# Supplementary Note: Sequential Variants of a Nanobody against an Anti-anti-sigma Factor from *Marinobacterium*

Target, the anti-anti-sigma factor (possibly one domain of it): MGLEIKQDNTTAFVGVQDEMTIYTVALHWDQLSPLLAQVKAMELDLSAVTEIDSAGVQLLLALKQESTRLHNRFELCRPNDGVVELLQLLRLEQALPVAAGVSGQEAVCNG

Starting nanobody, the binder: EVQLVESGGGLVQAGGSLRLSCVASGITLGGNANAWYRQPPGNERDWVATIFEDKTEYADSVKGRFTVSRDNAKNTLYLQMNSLEPEDTATYYCWDVLHNIWGQGTLVTVSS

Structures and binding effects alike are computed estimates, not measurements, and would need experiments to confirm them. Residues are numbered sequentially along each chain, not by an antibody scheme.

## W95I

The first variant replaces Trp95, in the binder's CDR3, with isoleucine. In the starting design, this tryptophan packs against target Trp29, a helix residue, so two aromatic side chains meet.

The mutation is computed to be unfavorable, and the starting design remains the working design. The model finds no reliable placement for Ile95. A likely reason is that isoleucine, smaller and not aromatic, is a poor substitute for tryptophan beside target Trp29.

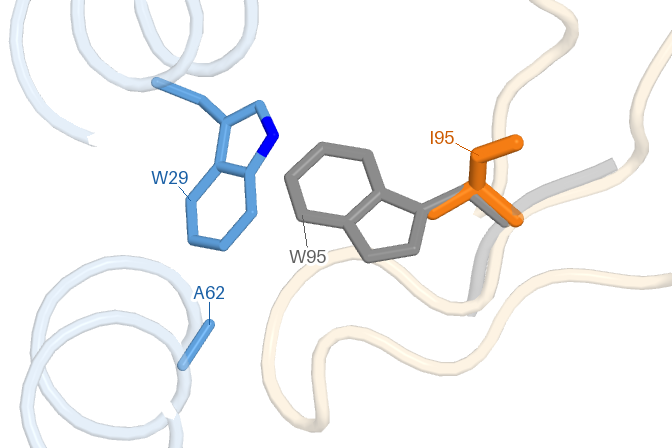
Close-up of W95I laid onto the earlier design's pose, with the old side chain in gray, the new one in orange and target residues Trp29 and Ala62 in blue. The close-ups each come from a single predicted structure, whose polar contacts are dashed; some don't hold up in repeat predictions, and the text doesn't count them.

## N100V

Asn100, also in the binder's CDR3, becomes valine. The asparagine packs against target Trp29 and Ala62 and hydrogen-bonds to target Glu66, combining nonpolar and polar contacts.

Predicted affinity decreases, so Asn100 is kept. Val100 has no dependable modelled position. Valine's side chain cannot hydrogen-bond, which probably costs the design its link to target Glu66.

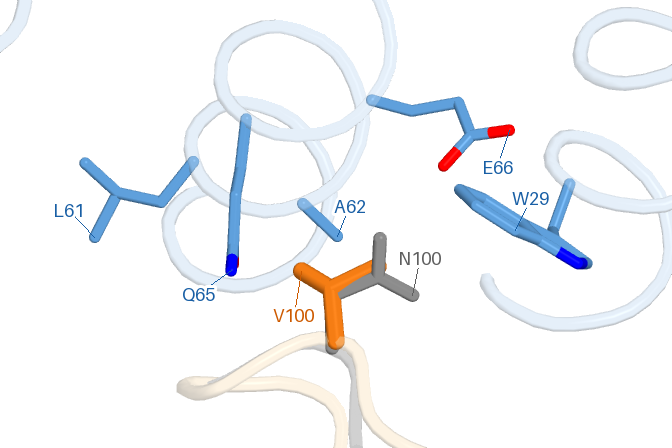
Close-up of N100V laid onto the earlier design's pose, with target residues Trp29, Leu61, Ala62, Gln65 and Glu66.

## A33V

This variant changes Ala33, in the binder's CDR1, to valine. The alanine's backbone hydrogen-bonds to target Gln58, while its small side chain makes no notable contact.

The variant is a far better predicted binder and becomes the working design. Val33 keeps the backbone hydrogen bond and adds packing against target Ala55 and Gln58. Elsewhere, the binder's Trp102 loses its packing on target Trp29. The larger nonpolar side chain probably helps by covering more of the target's helix surface.

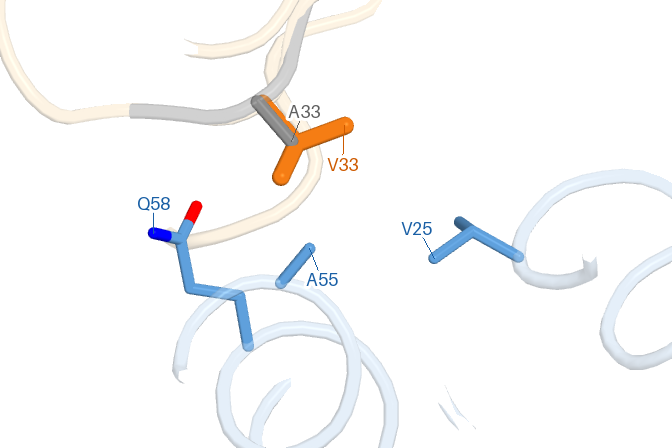
Close-up of A33V, with target residues Val25, Ala55 and Gln58.

## G31F

Gly31, in the binder's CDR1, is replaced by phenylalanine. Glycine has no side chain to offer, but its backbone hydrogen-bonds to target Gln58.

Predicted affinity is essentially unchanged, and the working design stays as it is. Phe31 shows no stable contact with the target, and the backbone hydrogen bond is no longer seen. The large aromatic ring apparently finds no partner here. Why losing the hydrogen bond carries no visible penalty is not clear from the contacts.

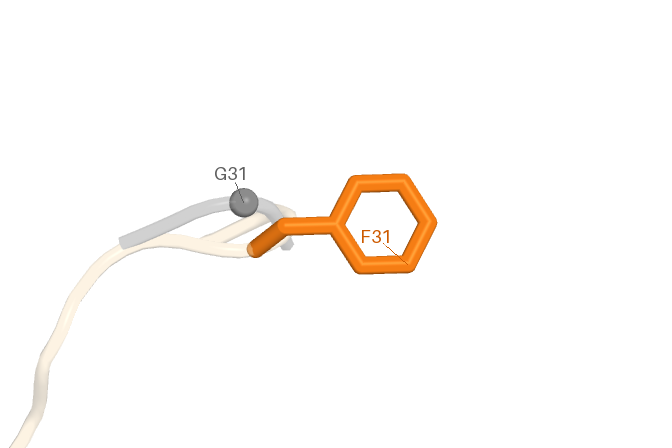
Close-up of G31F, where no target residue lies close enough to be drawn.

## V33L

Here the binder's Val33 becomes leucine, one carbon larger and equally nonpolar. Val33 packs on target Ala55 and Gln58, and its backbone hydrogen-bonds to Gln58.

The modelled interaction gets much weaker, and Val33 is retained. Leu33 is not placed with any confidence. Since both side chains are nonpolar, the likelier problem is size: the space that accepts valine may not accommodate leucine.

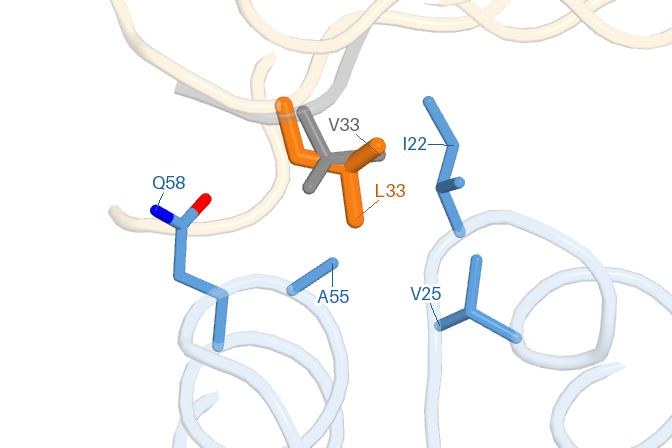
Close-up of V33L, with target residues Ile22, Val25, Ala55 and Gln58.

## N100G

The binder's Asn100 is changed again, this time to glycine. In the working design, it packs on target Ala62 and hydrogen-bonds to target Glu66.

This variant underperforms in silico by a wide margin and is not carried forward. Gly100 has no trustworthy pose. Glycine removes the whole side chain, and with it the means of making either contact, which is a plausible explanation for the loss.

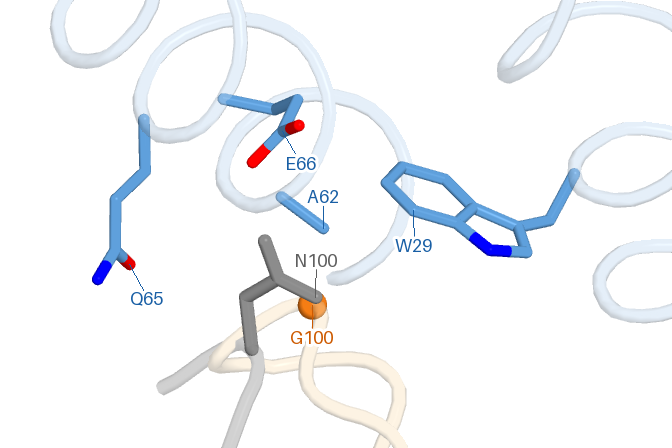
Close-up of N100G, with target residues Trp29, Ala62, Gln65 and Glu66.

## F52I

Phe52, in the binder's CDR2, becomes isoleucine. The phenylalanine packs on three target residues: Ile22 in a loop, and Ser54 and Ala55 at a helix.

The mutation is computed to be highly unfavorable, leaving the working design unchanged. No consistent arrangement emerges for Ile52. Isoleucine is still nonpolar, so the loss suggests that the larger, aromatic ring of phenylalanine matters here.

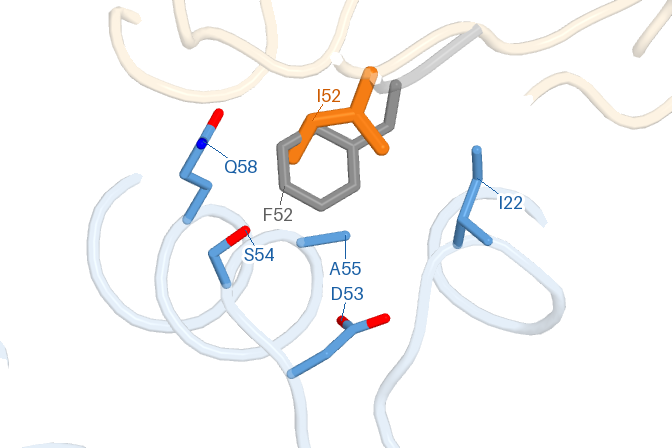
Close-up of F52I, with target residues Ile22, Asp53, Ser54, Ala55 and Gln58.

## H99N

His99, in the binder's CDR3, is exchanged for asparagine. Its recorded interaction is a hydrogen bond from the binder's backbone to target Gln65, not one from the imidazole side chain.

Asparagine outperforms histidine in silico, and H99N joins A33V in the working design. Asn99 makes the same backbone hydrogen bond to target Gln65. Because the listed contact does not change, it cannot explain the gain.

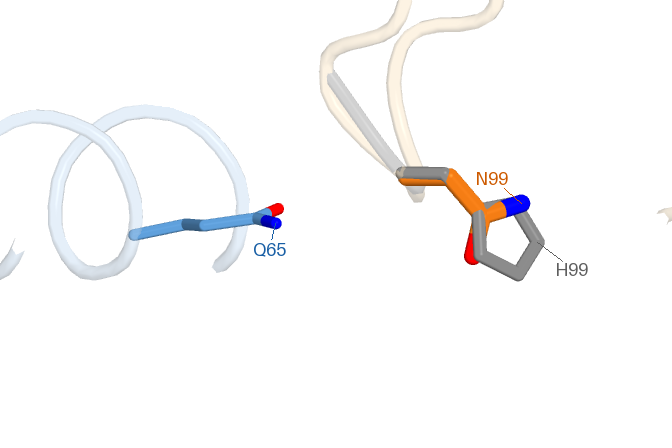
Close-up of H99N, with target residue Gln65.

## F52N

The binder's Phe52 is now replaced by asparagine, which is smaller and polar. As before, the phenylalanine packs on target Ile22, Ser54 and Ala55.

The result is a much poorer predicted binder, and Phe52 stays. The model gives Asn52 no firm position. A polar amide is a weak replacement for a large aromatic ring beside nonpolar target residues such as Ile22 and Ala55, which probably accounts for the drop.

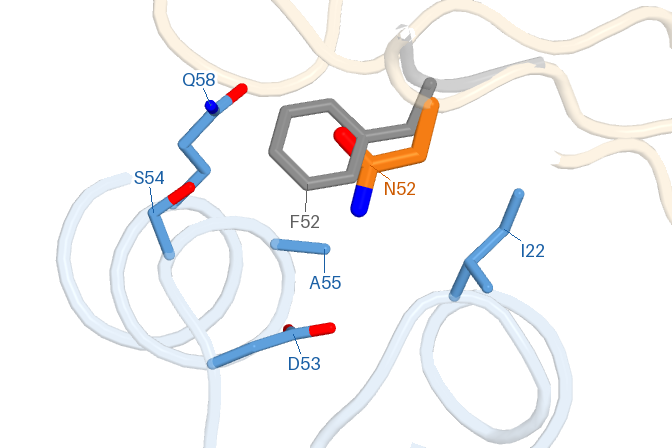
Close-up of F52N laid onto the earlier design's pose, with target residues Ile22, Asp53, Ser54, Ala55 and Gln58.

## W95F

At Trp95 in the binder's CDR3, phenylalanine takes the place of tryptophan. This retains an aromatic ring but makes it smaller; the original residue packs on target Trp29.

Predicted affinity decreases sharply, so the mutation is set aside. Phe95 cannot be positioned reliably. Aromaticity alone therefore seems insufficient, and the greater size of tryptophan may be needed to meet target Trp29.

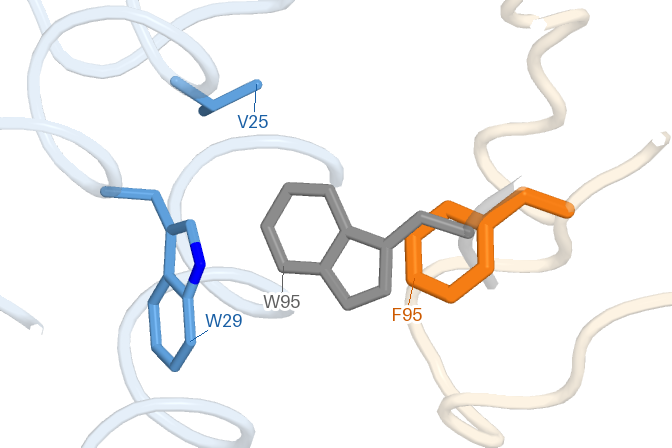
Close-up of W95F, with target residues Val25 and Trp29.

## V97S

Val97, in the binder's CDR3, becomes serine. The valine packs on target Val25 and Gln58, with its nonpolar side chain facing residues on two of the target's helices.

In the model, the interaction becomes far weaker, and the working design keeps Val97. Ser97 lacks a well-defined pose. Serine is smaller and polar, so it probably gives up the nonpolar packing that valine provides against target Val25.

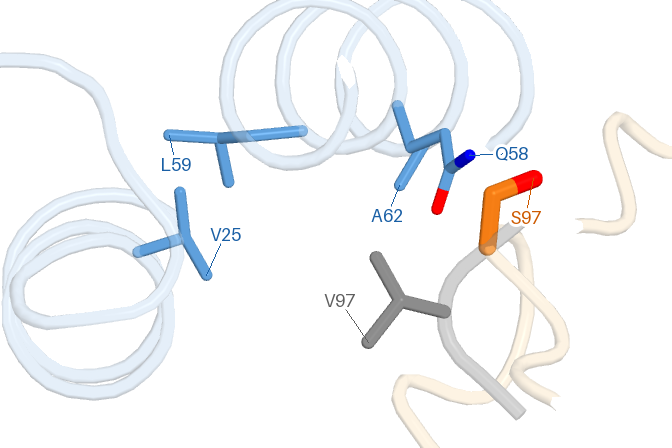
Close-up of V97S, with target residues Val25, Gln58, Leu59 and Ala62.

## W95Y

Tyrosine is the next replacement for the binder's Trp95. It is aromatic like tryptophan, but it carries a hydroxyl group and lacks the larger two-ring system. The residue it replaces packs on target Trp29.

The variant is a far poorer predicted binder, and Trp95 remains. Tyr95 has no clear modelled placement. Its smaller aromatic system is a plausible cause, as a single ring may not fill the space that tryptophan occupies.

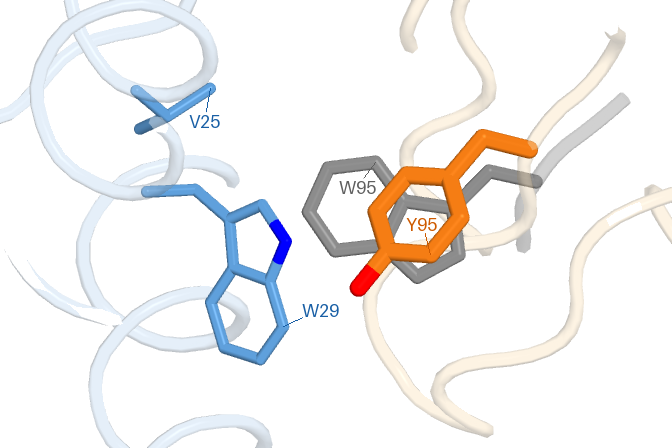
Close-up of W95Y, with target residues Val25 and Trp29.

## N34L

Asn34, in the binder's CDR1, is changed to leucine, exchanging a polar side chain for a nonpolar one. The asparagine has no lasting contact with the target.

The change is computed to be favorable, and N34L enters the working design. Leu34 makes no steady contact with the target either. The improvement must therefore arise in some way that the interface contacts do not show.

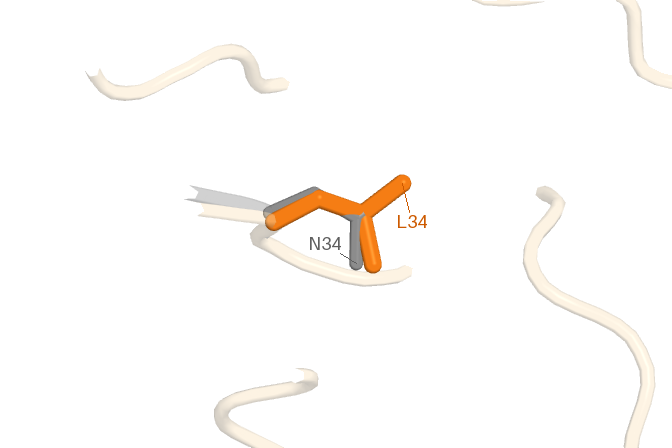
Close-up of N34L, where no target residue lies close enough to be drawn.

## G30S

Gly30, in the binder's CDR1, becomes serine, which adds a small polar side chain. The glycine has no persistent contact with the target.

The model sees no meaningful difference in binding, and Gly30 is kept. Ser30 is likewise without a stable target contact. A small addition that meets nothing on the target would be expected to matter little.

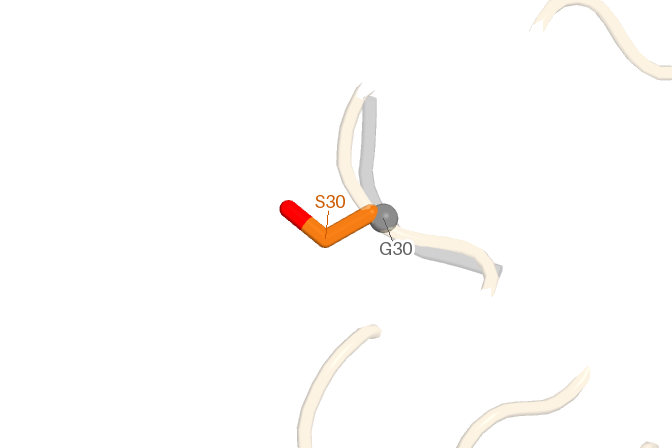
Close-up of G30S, where no target residue lies close enough to be drawn.

## N100Q

The binder's Asn100 is replaced by glutamine, which has the same amide group on a longer side chain. In the working design, Asn100 packs on target Ala62 and Gln65 and hydrogen-bonds to target Glu66.

The longer residue performs much worse in silico and is not adopted. Gln100 still packs on target Ala62, but the packing on Gln65 and the hydrogen bond to Glu66 are gone. The amide alone is evidently not enough; the extra length probably misplaces it.

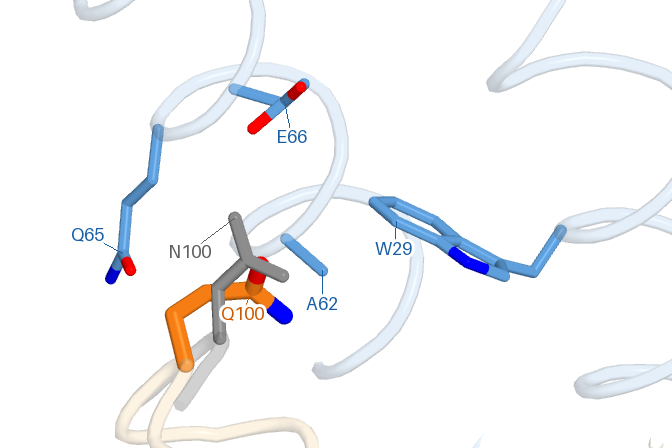
Close-up of N100Q, with target residues Trp29, Ala62, Gln65 and Glu66.

## N99H

This variant returns the binder's residue 99 from asparagine to the original histidine. In the current working design, Asn99 has only a marginal contact with target Gln65.

Predicted affinity falls, and Asn99 is retained. His99 regains a backbone hydrogen bond to target Gln65, while the neighboring binder residue Asn100 loses its packing on that same target residue. That loss may contribute, though the contacts do not settle the matter.

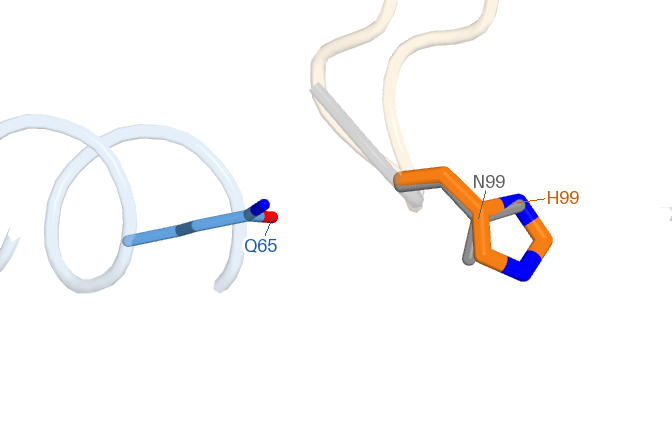
Close-up of N99H, with target residue Gln65.

## N32H

Asn32, in the binder's CDR1, becomes histidine, which is larger and has an aromatic ring. The asparagine only grazes target Gln58.

The variant is a better predicted binder, and N32H is carried forward. His32 has the same slight contact with target Gln58. With so little change at the interface, the contacts offer no clear reason for the gain.

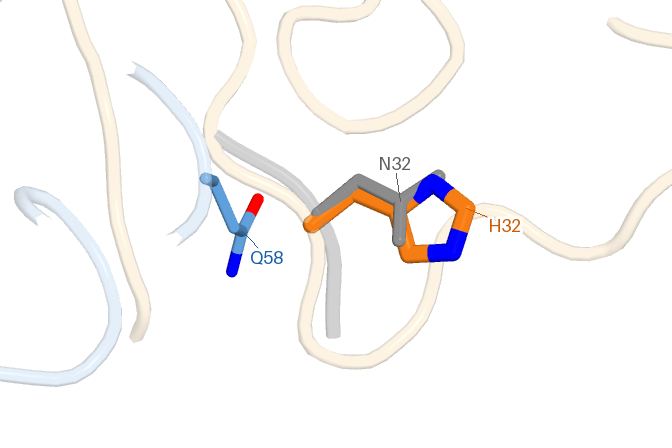
Close-up of N32H, with target residue Gln58.

## V33M

The binder's Val33 is replaced by methionine, a longer and more flexible nonpolar residue. Val33 packs on target Ala55 and Gln58, with its backbone hydrogen-bonded to Gln58.

The mutation is computed to be strongly unfavorable, and valine stays. Met33 does not settle into a credible pose. As with leucine, the side chain is nonpolar but larger than valine, which again points to limited room.

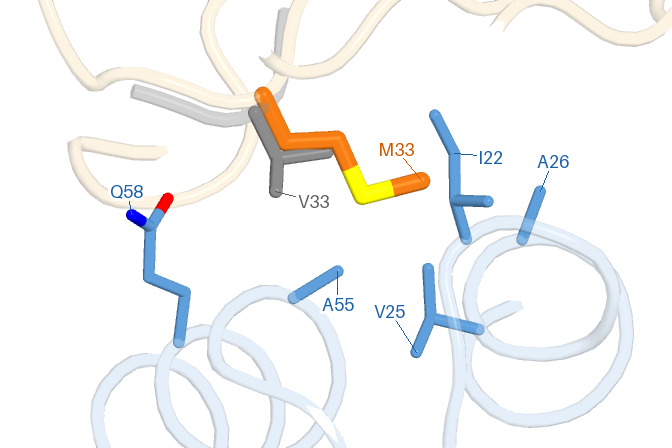
Close-up of V33M, with target residues Ile22, Val25, Ala26, Ala55 and Gln58.

## V97F

Phenylalanine replaces the binder's Val97, adding considerable bulk and an aromatic ring. The valine packs on target Val25 and Gln58.

Modelled binding weakens greatly, and Val97 is kept. Phe97 still packs on target Val25, but it exchanges the contact with Gln58 for one with Leu59. The ring is probably too large to fit as valine does, even though it remains nonpolar.

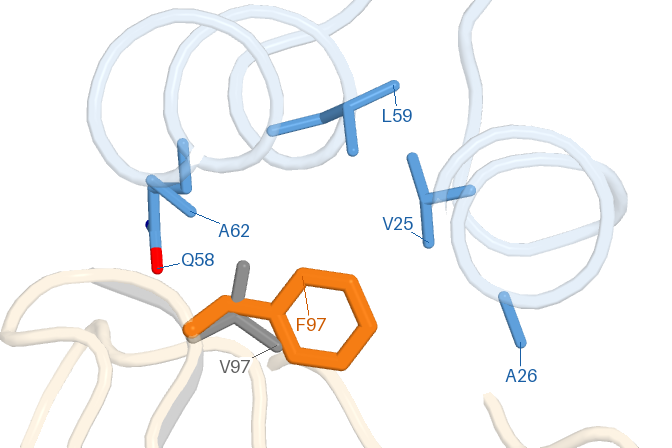
Close-up of V97F, with target residues Val25, Ala26, Gln58, Leu59 and Ala62.

## The final design

The best design carries N32H, A33V, N34L and H99N, and is predicted to bind far better than the starting nanobody.

Final nanobody: EVQLVESGGGLVQAGGSLRLSCVASGITLGGHVLAWYRQPPGNERDWVATIFEDKTEYADSVKGRFTVSRDNAKNTLYLQMNSLEPEDTATYYCWDVLNNIWGQGTLVTVSS

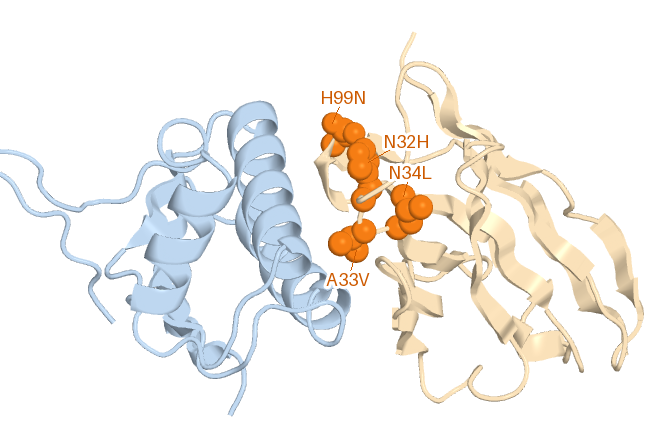
The whole final complex, with the target in pale blue, the binder in pale orange and the side chains that differ from the start as orange spheres.

## What this target wants from a binder

The predictions favor a binder that meets the target's helices with closely sized side chains. At binder position 95, they favor tryptophan against target Trp29; isoleucine, phenylalanine and tyrosine all do worse. At position 52, phenylalanine suits target Ile22, Ser54 and Ala55 better than isoleucine or asparagine.

Medium-sized nonpolar residues are preferred at two positions. Valine at 33 improves on alanine, whereas leucine and methionine appear too large. Valine at 97 outperforms both the smaller, polar serine and the bulky phenylalanine.

Position 100 favors asparagine, which combines packing on target Ala62 and Gln65 with a hydrogen bond to target Glu66. Valine, glycine and the longer glutamine are all poorer predicted choices, so neither losing the amide nor extending it is advisable.

Histidine at 32, leucine at 34 and asparagine at 99 are also favored, but their contacts do not explain why, so these preferences are less certain as general lessons. Positions 30 and 31 tolerate the single changes tried, without gain.

The binder's Tyr37, which packs on and hydrogen-bonds to target Asp30, and Trp47, which packs on target Ala26, also belong to the modelled interface. Neither is varied here, so their importance remains untested even in silico.